# Shaping a minibinder against a sugar transporter subunit

Our starting design was a 63-residue minibinder that laid its β-strands against the target, PTS sugar transporter subunit IIA from Bacillaceae.

Target sequence: MMKRKKAQVCIHSPISGEIIPLDSVPDPVFSRKVFGEGLAIIPVNGDIYAPITGTVLQISEAKHSIAIMTEEGLEVLLQLGLETEELNGEGFHILVKPGEKIHARDHIGIFNLSILEERGKEIISVLVFPNLEDKDGEIMVKGFGEVRAGLEIASINYDNK

Starting binder: KKLRVYGIILPDPDDPDKKILKVAVVDGDDIYVFYILIDKDDKITKVEAERDDDGKITITLKK

Co-folded model of the target and the binder:
């Protein structure tokens, strides 16, 4: 009988700002956890850093969403602002490409908070883990409140199948 | 009428040659979730959704 492999990974804040619970996000897709458990960040600046070591899986056409896959198969989704696809890339500058390997705390992009606000968009950004339930995993948030990008904000324990 | 839509790609745990596109379509207070099986080599770059006057929702995948 093969034993289940357990995995643990540390999650670093991708953005400097205030960490808040996902259920406080004013977007029901995220607050109802359609794309999984996670947390949200109210940013103080627009510099974006890798929350985890892995490979860039996808960058949305409008540059507002970044998906990362760890070597162990955990998917991480970073959504920059809410309803920001409508900006058609205005205000986003992503420094990485699909297929690129990245390490936690690498600088991976910038988004312009003033442009989002001028266009009437929420700047609240979300970090979610869409396949965590399939891995029988859980997120352990270390705390809410103000952080600098790169600070360890959570850990995830899951079954590595 | 164009609808707000989110799409993410998930690996298919049972078939390494397939991926699953999970789509959430927002229509007012309703959220509709769709799972679309795609080949691993498909390069989907954008998902669009719209509702016609009869209430039919159409999802369009762009490469």
């Amino acid at each position: 009988m093969m034993k289940r492999k357990k995995a643990q990974v540390c999650i670093h804040s991708p953005i400097s700002g205030e960490i808040i619970p996902l259920d406080s996000v004013p977007d029901p897709v995220f607050s109802r956890k359609v794309f999984g458990e996670g947390l949200a960040i109210i940013p103080v600046n627009g510099d974006i850093y890798a929350p985890i070591t892995g490979t860039v899986l996808q960058i949305s056409e409008a540059k507002h969403s970044i998906a990362i896959m760890t070597e162990e198969g955990l998917e991480v989704l970073l959504q920059l602002g809410l309803e920001t696809e409508e900006l058609n890339g205005e205000g986003f500058h992503i420094l990485v490409k699909p297929g690129e390997k990245i390490h936690a705390r690498d600088h991976i992009g910038i988004f312009n908070l003033s442009i989002l606000e001028e266009r009437g968009k929420e700047i609240i950004s979300v970090l979610v883990f869409p396949n965590l339930e399939d891995k029988d995993g859980e997120i352990m948030v270390k705390g809410f409140g103000e952080v600098r990008a790169g600070l360890e904000i959570a850990s995830i324990n899951y079954d590595n199948k | 009428k164009k609808l707000r839509v989110y799409g993410i790609i998930l690996p298919d745990p049972d078939d390494p040659d397939k991926k699953i596109l999970k789509v959430a379509v927002v229509d007012g207070d309703d959220i509709y979730v769709f799972y679309i099986l795609i080949d691993k080599d498909d390069k989907i770059t954008k998902v669009e959704a719209e509702r016609d006057d009869d209430g039919k929702i159409t999802i369009t995948l762009k490469k």

Plausible as they may seem, all the structures and binding effects here were computed, never measured.

The binder's Y6, I8, K22, A24 and I31 covered a largely hydrophobic patch around the target's V29, V34 and F35. Nearby, binder R4 paired with the target's acidic D27 and E83. Every swap was made in the binder, and each variant was compared with the working design, the best up to that point.

## 1. P11A, K22R and T60I

Binder P11 rested on target M69, K22 lay against target F35 and hydrogen-bonded to the V34 backbone, and T60 had no lasting contact. The predicted outcome was a loss. R22 kept lysine's contacts, while A11 traded M69 for a backbone hydrogen bond to target E75. Losing proline's rigidity may have hurt, but no swap was isolated.

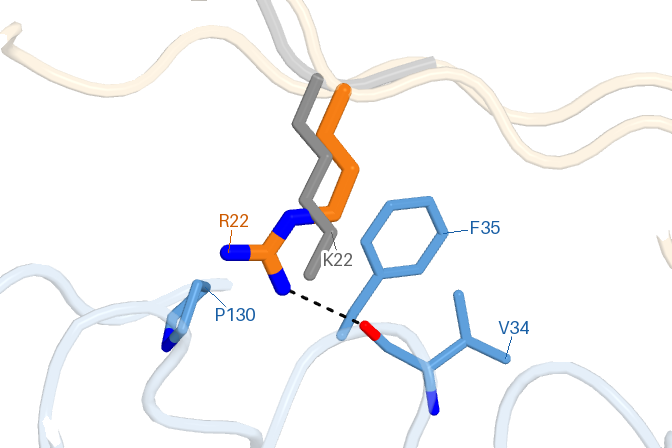
K22R beside target V34, F35 and P130, with the old side chain gray, the new one orange and target residues blue. These views use one predicted model apiece and draw its polar contacts as dashes; the text counts only contacts that most of the models share.

## 2. E48D

Binder E48 made no regular contact with the target. When the swap was modeled, the complex was essentially unaffected. D48 sat near the target's similarly charged E85, perhaps offsetting a new backbone hydrogen bond between binder I44 and target Q58.

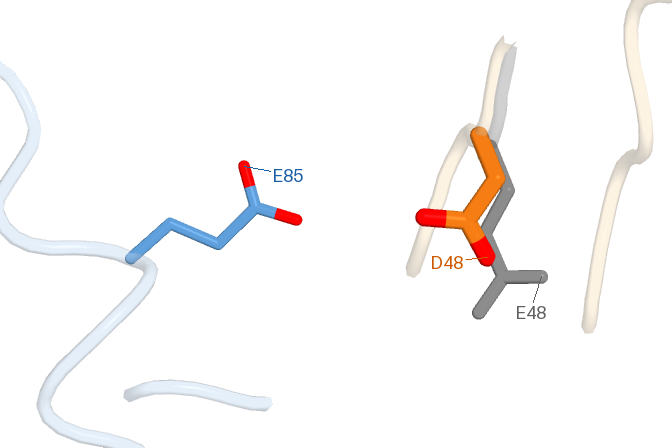
E48D near target E85.

## 3. I8M, A24E and K46L

Binder I8 touched target F35 and P130, A24 sat against V29 and F35, and K46 grazed E61 and E85. The calculation gave much weaker binding, with no reliable placement of the binder. A carboxylate pressed into the hydrophobic patch at position 24 was a plausible cause, though it had two companions.

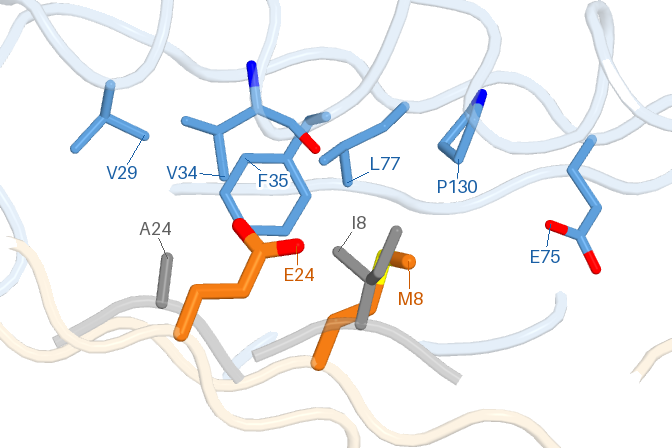
I8M and A24E among target V29, V34, F35, E75, L77 and P130.

## 4. Y6S, G7F and L37I

Binder Y6 hydrogen-bonded to target D27 and leaned on V29, F30 and F35. G7 only brushed F35, and L37 had no lasting contact. Introducing these swaps increased predicted affinity, and this became the working design.

S6 kept only V29 and F35, F7 still just brushed F35, and binder P11 shifted from target M69 to E75. The contacts did not explain the gain. Perhaps replacing glycine steadied the first strand, but the credit belonged to the set.

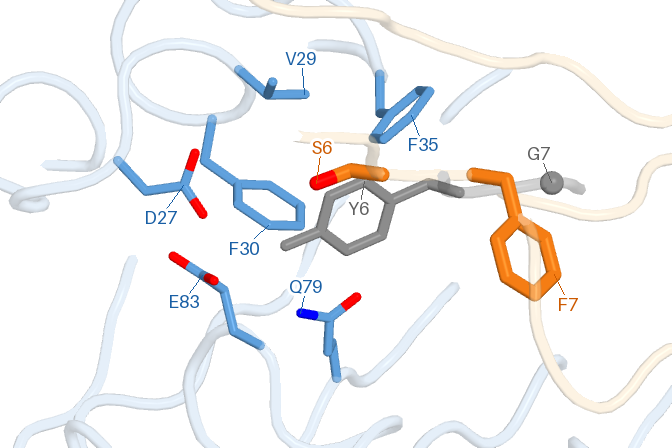
Y6S and G7F with target D27, V29, F30, F35, Q79 and E83.

## 5. S6I

Binder S6 lay against target V29 and F35. Given isoleucine there, the model expected roughly unaltered binding, and serine stayed. I6 touched the same pair, while binder A24 lost target V29 and P11 returned from E75 to M69. Extra hydrophobic bulk apparently bought nothing here.

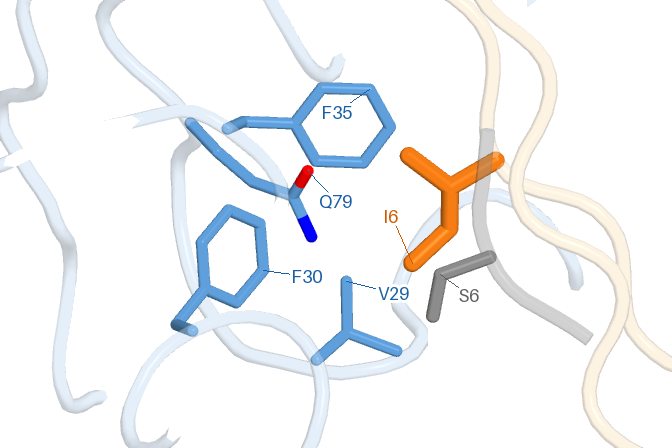
S6I with target V29, F30, F35 and Q79.

## 6. I31K

Binder I31 nestled among target P28, V29, R32 and V34. The predicted result was a large loss. K31 retained V34 and hydrogen-bonded to the R32 backbone, but gave up P28 and V29, and contacts shifted across the interface. A flexible, charged chain probably could not fill this hollow as isoleucine had.

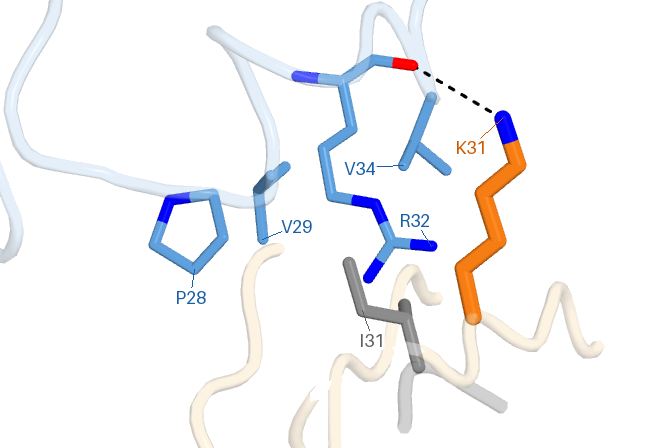
I31K among target P28, V29, R32 and V34.

## 7. A24E, D29H and I44V

Binder A24 faced target V29 and F35, the backbone of binder D29 hydrogen-bonded to target R32, and I44 skimmed target E61. In the model, the complex was severely destabilized, with no trustworthy binding arrangement. Glutamate at 24 was again a suspect, and again not alone.

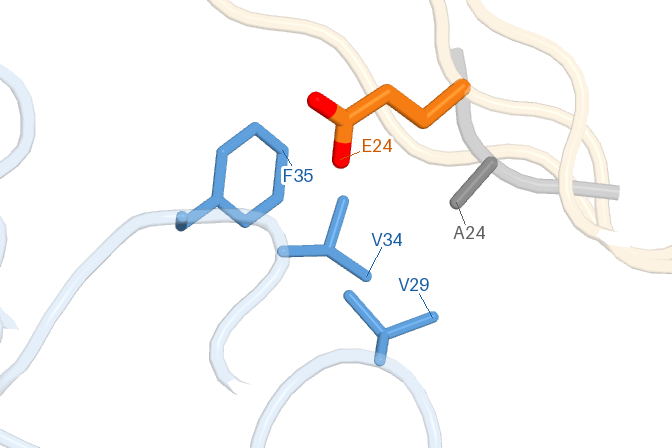
A24E facing target V29, V34 and F35.

## 8. K43I

Binder K43, in a loop, rested against target E61. Computed binding was about the same with isoleucine. I43 kept that contact, and binder I9 picked up target Q58. Lysine's charge seemed dispensable here.

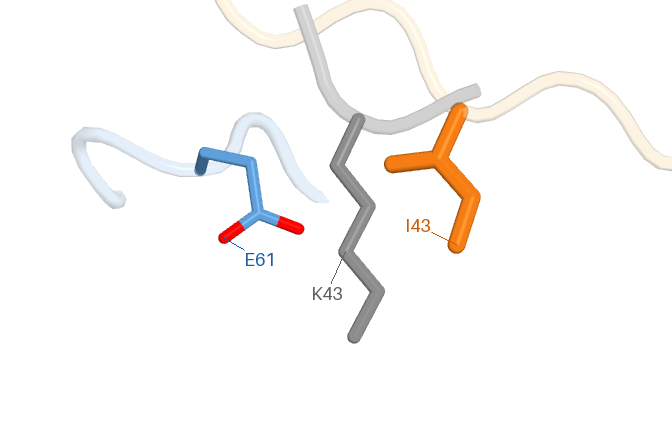
K43I beside target E61.

## 9. R4H, L10D and K22T

Binder R4 formed salt bridges with target D27 and E83, L10 touched P130, and K22 engaged V34 and F35. Together, the swaps sharply decreased predicted affinity.

H4 touched both acids without salt bridges, D10 brought negative charge near target E75, and T22 lost the V34 hydrogen bond and hardly reached F35. Repulsion and lost contacts could both have contributed.

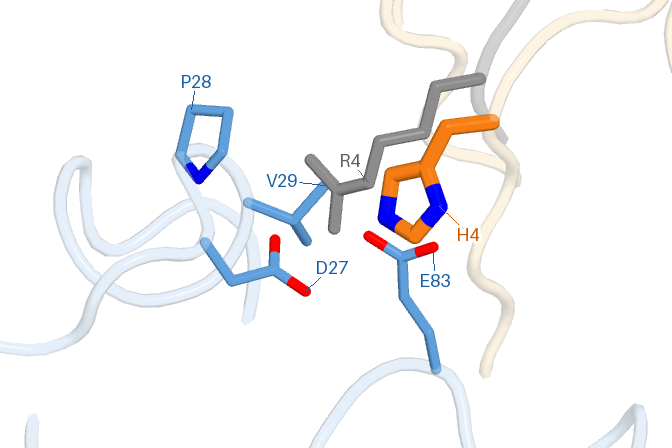
R4H with target D27, P28, V29 and E83.

## 10. R4Q

This variant changed only binder R4, the partner of target D27 and E83. The model expected much the same binding. Q4 merely grazed D27, P28 and E83, while binder I9 and V26 gained target Q58 and P28. Either these compensated, or arginine's salt bridges had been worth little overall.

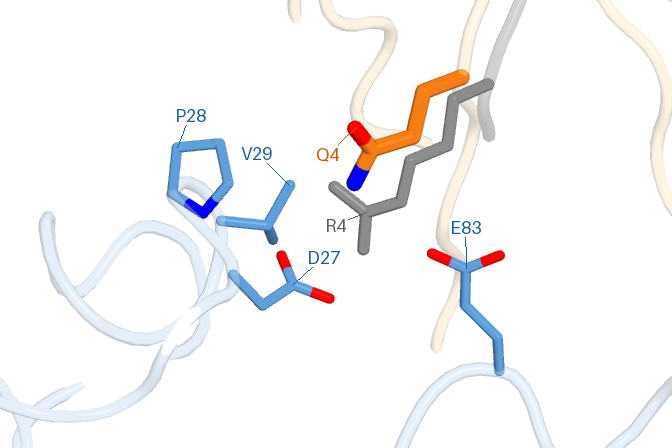
R4Q with target D27, P28, V29 and E83.

## 11. K22R, A24E and I44V

Binder K22 and A24 both bordered target F35, and I44 lightly touched target E61. The predicted outcome was a heavy loss, and the binder found no convincing position. All three variants carrying A24E had now behaved this way, suggesting that this spot had little room for a larger, charged side chain, although the swap was never tested alone.

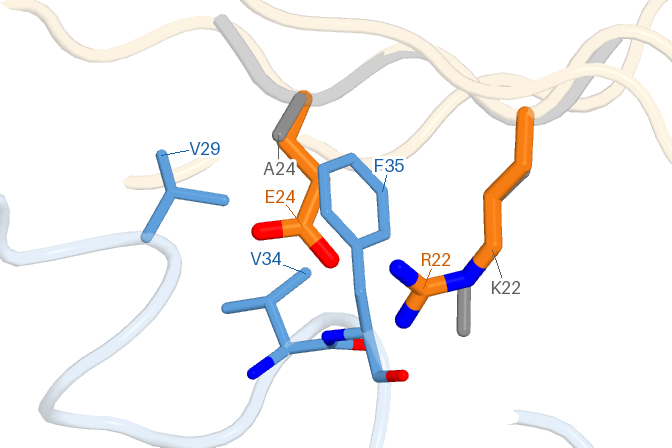
A24E and K22R, laid onto the earlier design's pose, with target V29, V34 and F35.

## 12. I31W

Binder I31 occupied the hollow formed by target P28, V29, R32 and V34. With tryptophan modeled there, the complex was destabilized. W31 kept only V34, and binder S6, L10 and P11 lost target F35, P130 and E75, despite some new contacts elsewhere. The broad ring probably fitted poorly and shifted the binder.

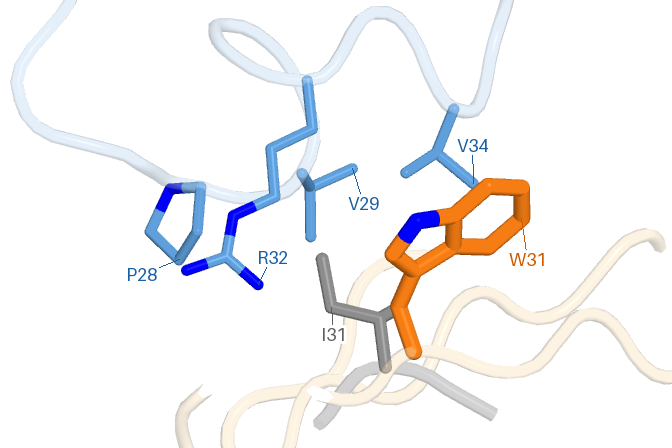
I31W among target P28, V29, R32 and V34.

## 13. I31Y

Tyrosine took the place of binder I31 among those same four target residues. Computed binding was far weaker. Y31 also held only V34, and the contacts did not explain why it fared worse than tryptophan. All three replacements pointed to a preference for isoleucine's compact, branched, nonpolar shape.

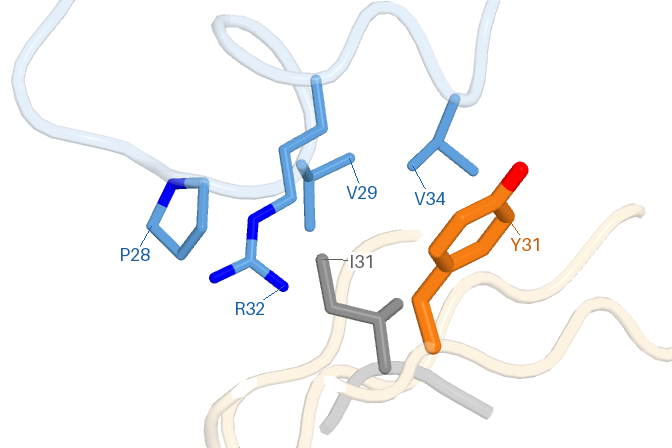
I31Y among target P28, V29, R32 and V34.

## 14. R4N

Binder R4, still bridging target D27 and E83, became asparagine. This left predicted affinity about unchanged, even though N4 made no persistent target contact. Arginine's net contribution therefore looked small, perhaps because exposed salt bridges compete with water.

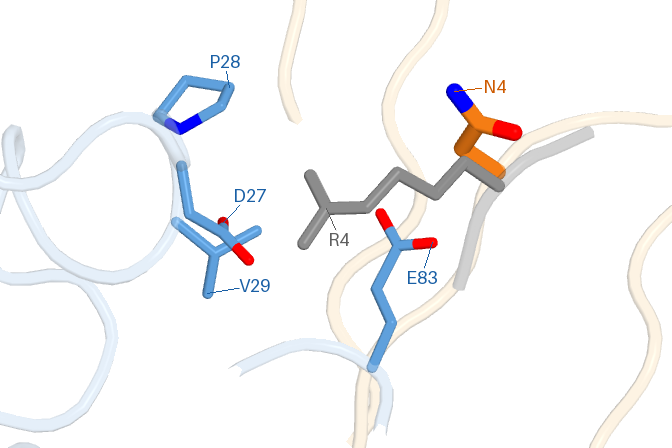
R4N with target D27, P28, V29 and E83.

## 15. R4K

Lysine replaced binder R4 beside target D27 and E83. The model expected improved binding, and the swap entered the working design.

K4 kept the D27 salt bridge and lay against E83, while binder I9 gained target Q58. Charge alone could not explain this, since arginine had done no better than glutamine or asparagine. Lysine's slimmer tip may have paired with D27 at less cost to the overall fit.

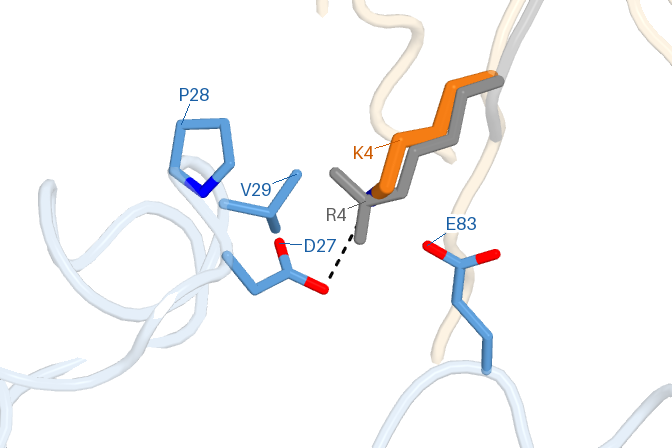
R4K with target D27, P28, V29 and E83.

## 16. D29E

Binder D29 hydrogen-bonded through its backbone to target R32. The predicted outcome was a wash. E29 kept that bond, as made sense for an interaction independent of side-chain length.

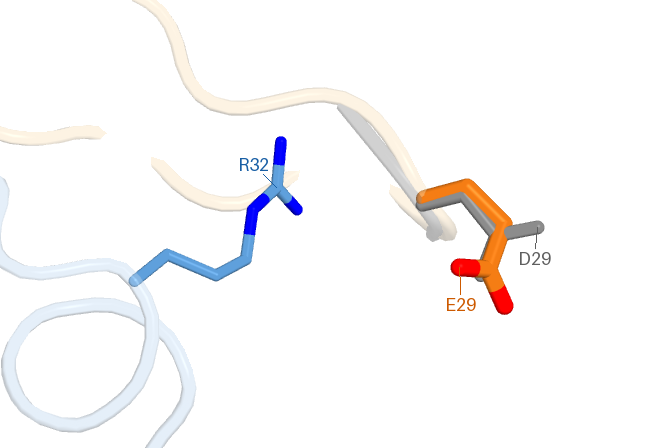
D29E beside target R32.

## 17. I9Q, D12N and T45K

Binder I9 touched target Q58, T45 touched target E61, and D12 had no regular partner. When these swaps were modeled, the complex was stabilized, and all three were carried forward.

Q9 and K45 kept the same partners, and N12 still had none. Making the binder less negative may have suited the target's acidic surface, but no new salt bridge appeared and no single swap could be credited.

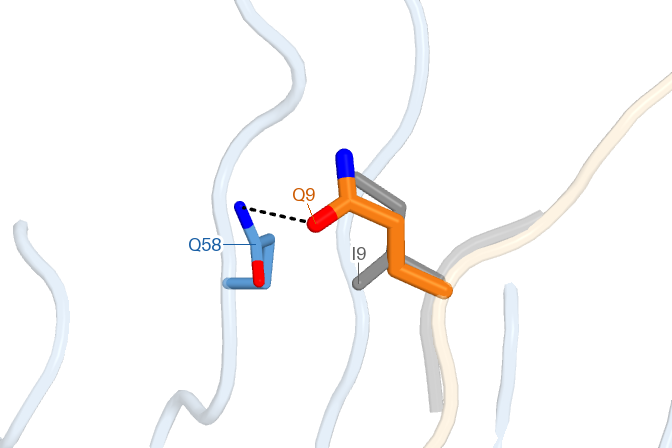
I9Q beside target Q58.

## 18. L61I

Binder L61, in the fifth strand, had no lasting contact with the target. Computed binding was tighter with isoleucine, and the swap was kept. I61 made no contact either, so the interface offered no explanation. A β-branched residue may simply have supported the strand better.

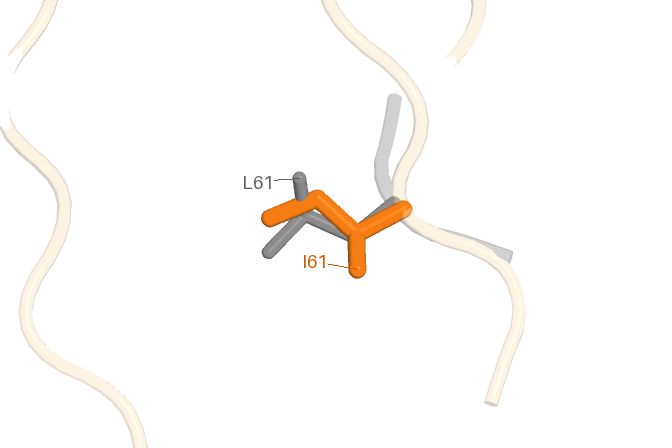
L61I, with no target residue close enough to be drawn.

## What the target wanted

The best design carried R4K, Y6S, G7F, I9Q, D12N, L37I, T45K and L61I. It had a confidently modeled interface and was predicted to bind far better than the start.

Final binder: KKLKVSFIQLPNPDDPDKKILKVAVVDGDDIYVFYIIIDKDDKIKKVEAERDDDGKITITIKK

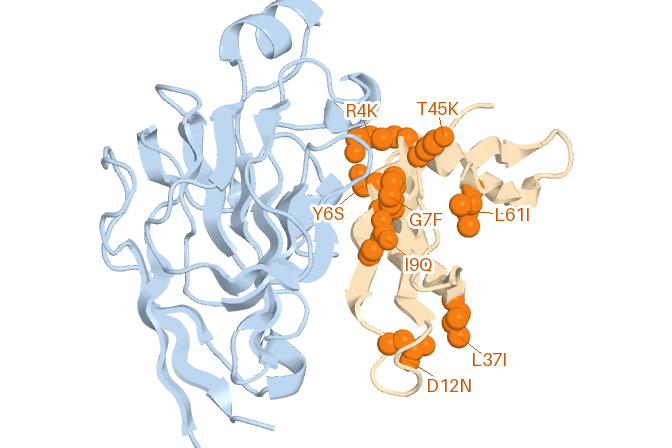
The whole final complex, with the target pale blue, the binder pale orange and side chains that differ from the start as orange spheres.

The predictions favored a snug, nonpolar center. The clearest preference was isoleucine at binder position 31, among target P28, V29, R32 and V34. On less direct evidence, they favored a small alanine at 24 against target V29 and F35, with binder I8, L10 and P11 extending the hydrophobic contact across target F35, L77, P130 and M69. Serine sufficed at position 6.

Around that center, they favored lysine at 4 for target D27, and retained lysine at 22, long enough to cross target F35 and reach the V34 backbone. Positions 29 and 43 tolerated the single swaps tried, and strand residues outside the interface could matter too.

The choices to avoid were lysine or large aromatics at 31 and, judging only from combined swaps, glutamate at 24, aspartate at 10 near target E75, and a short side chain at 22.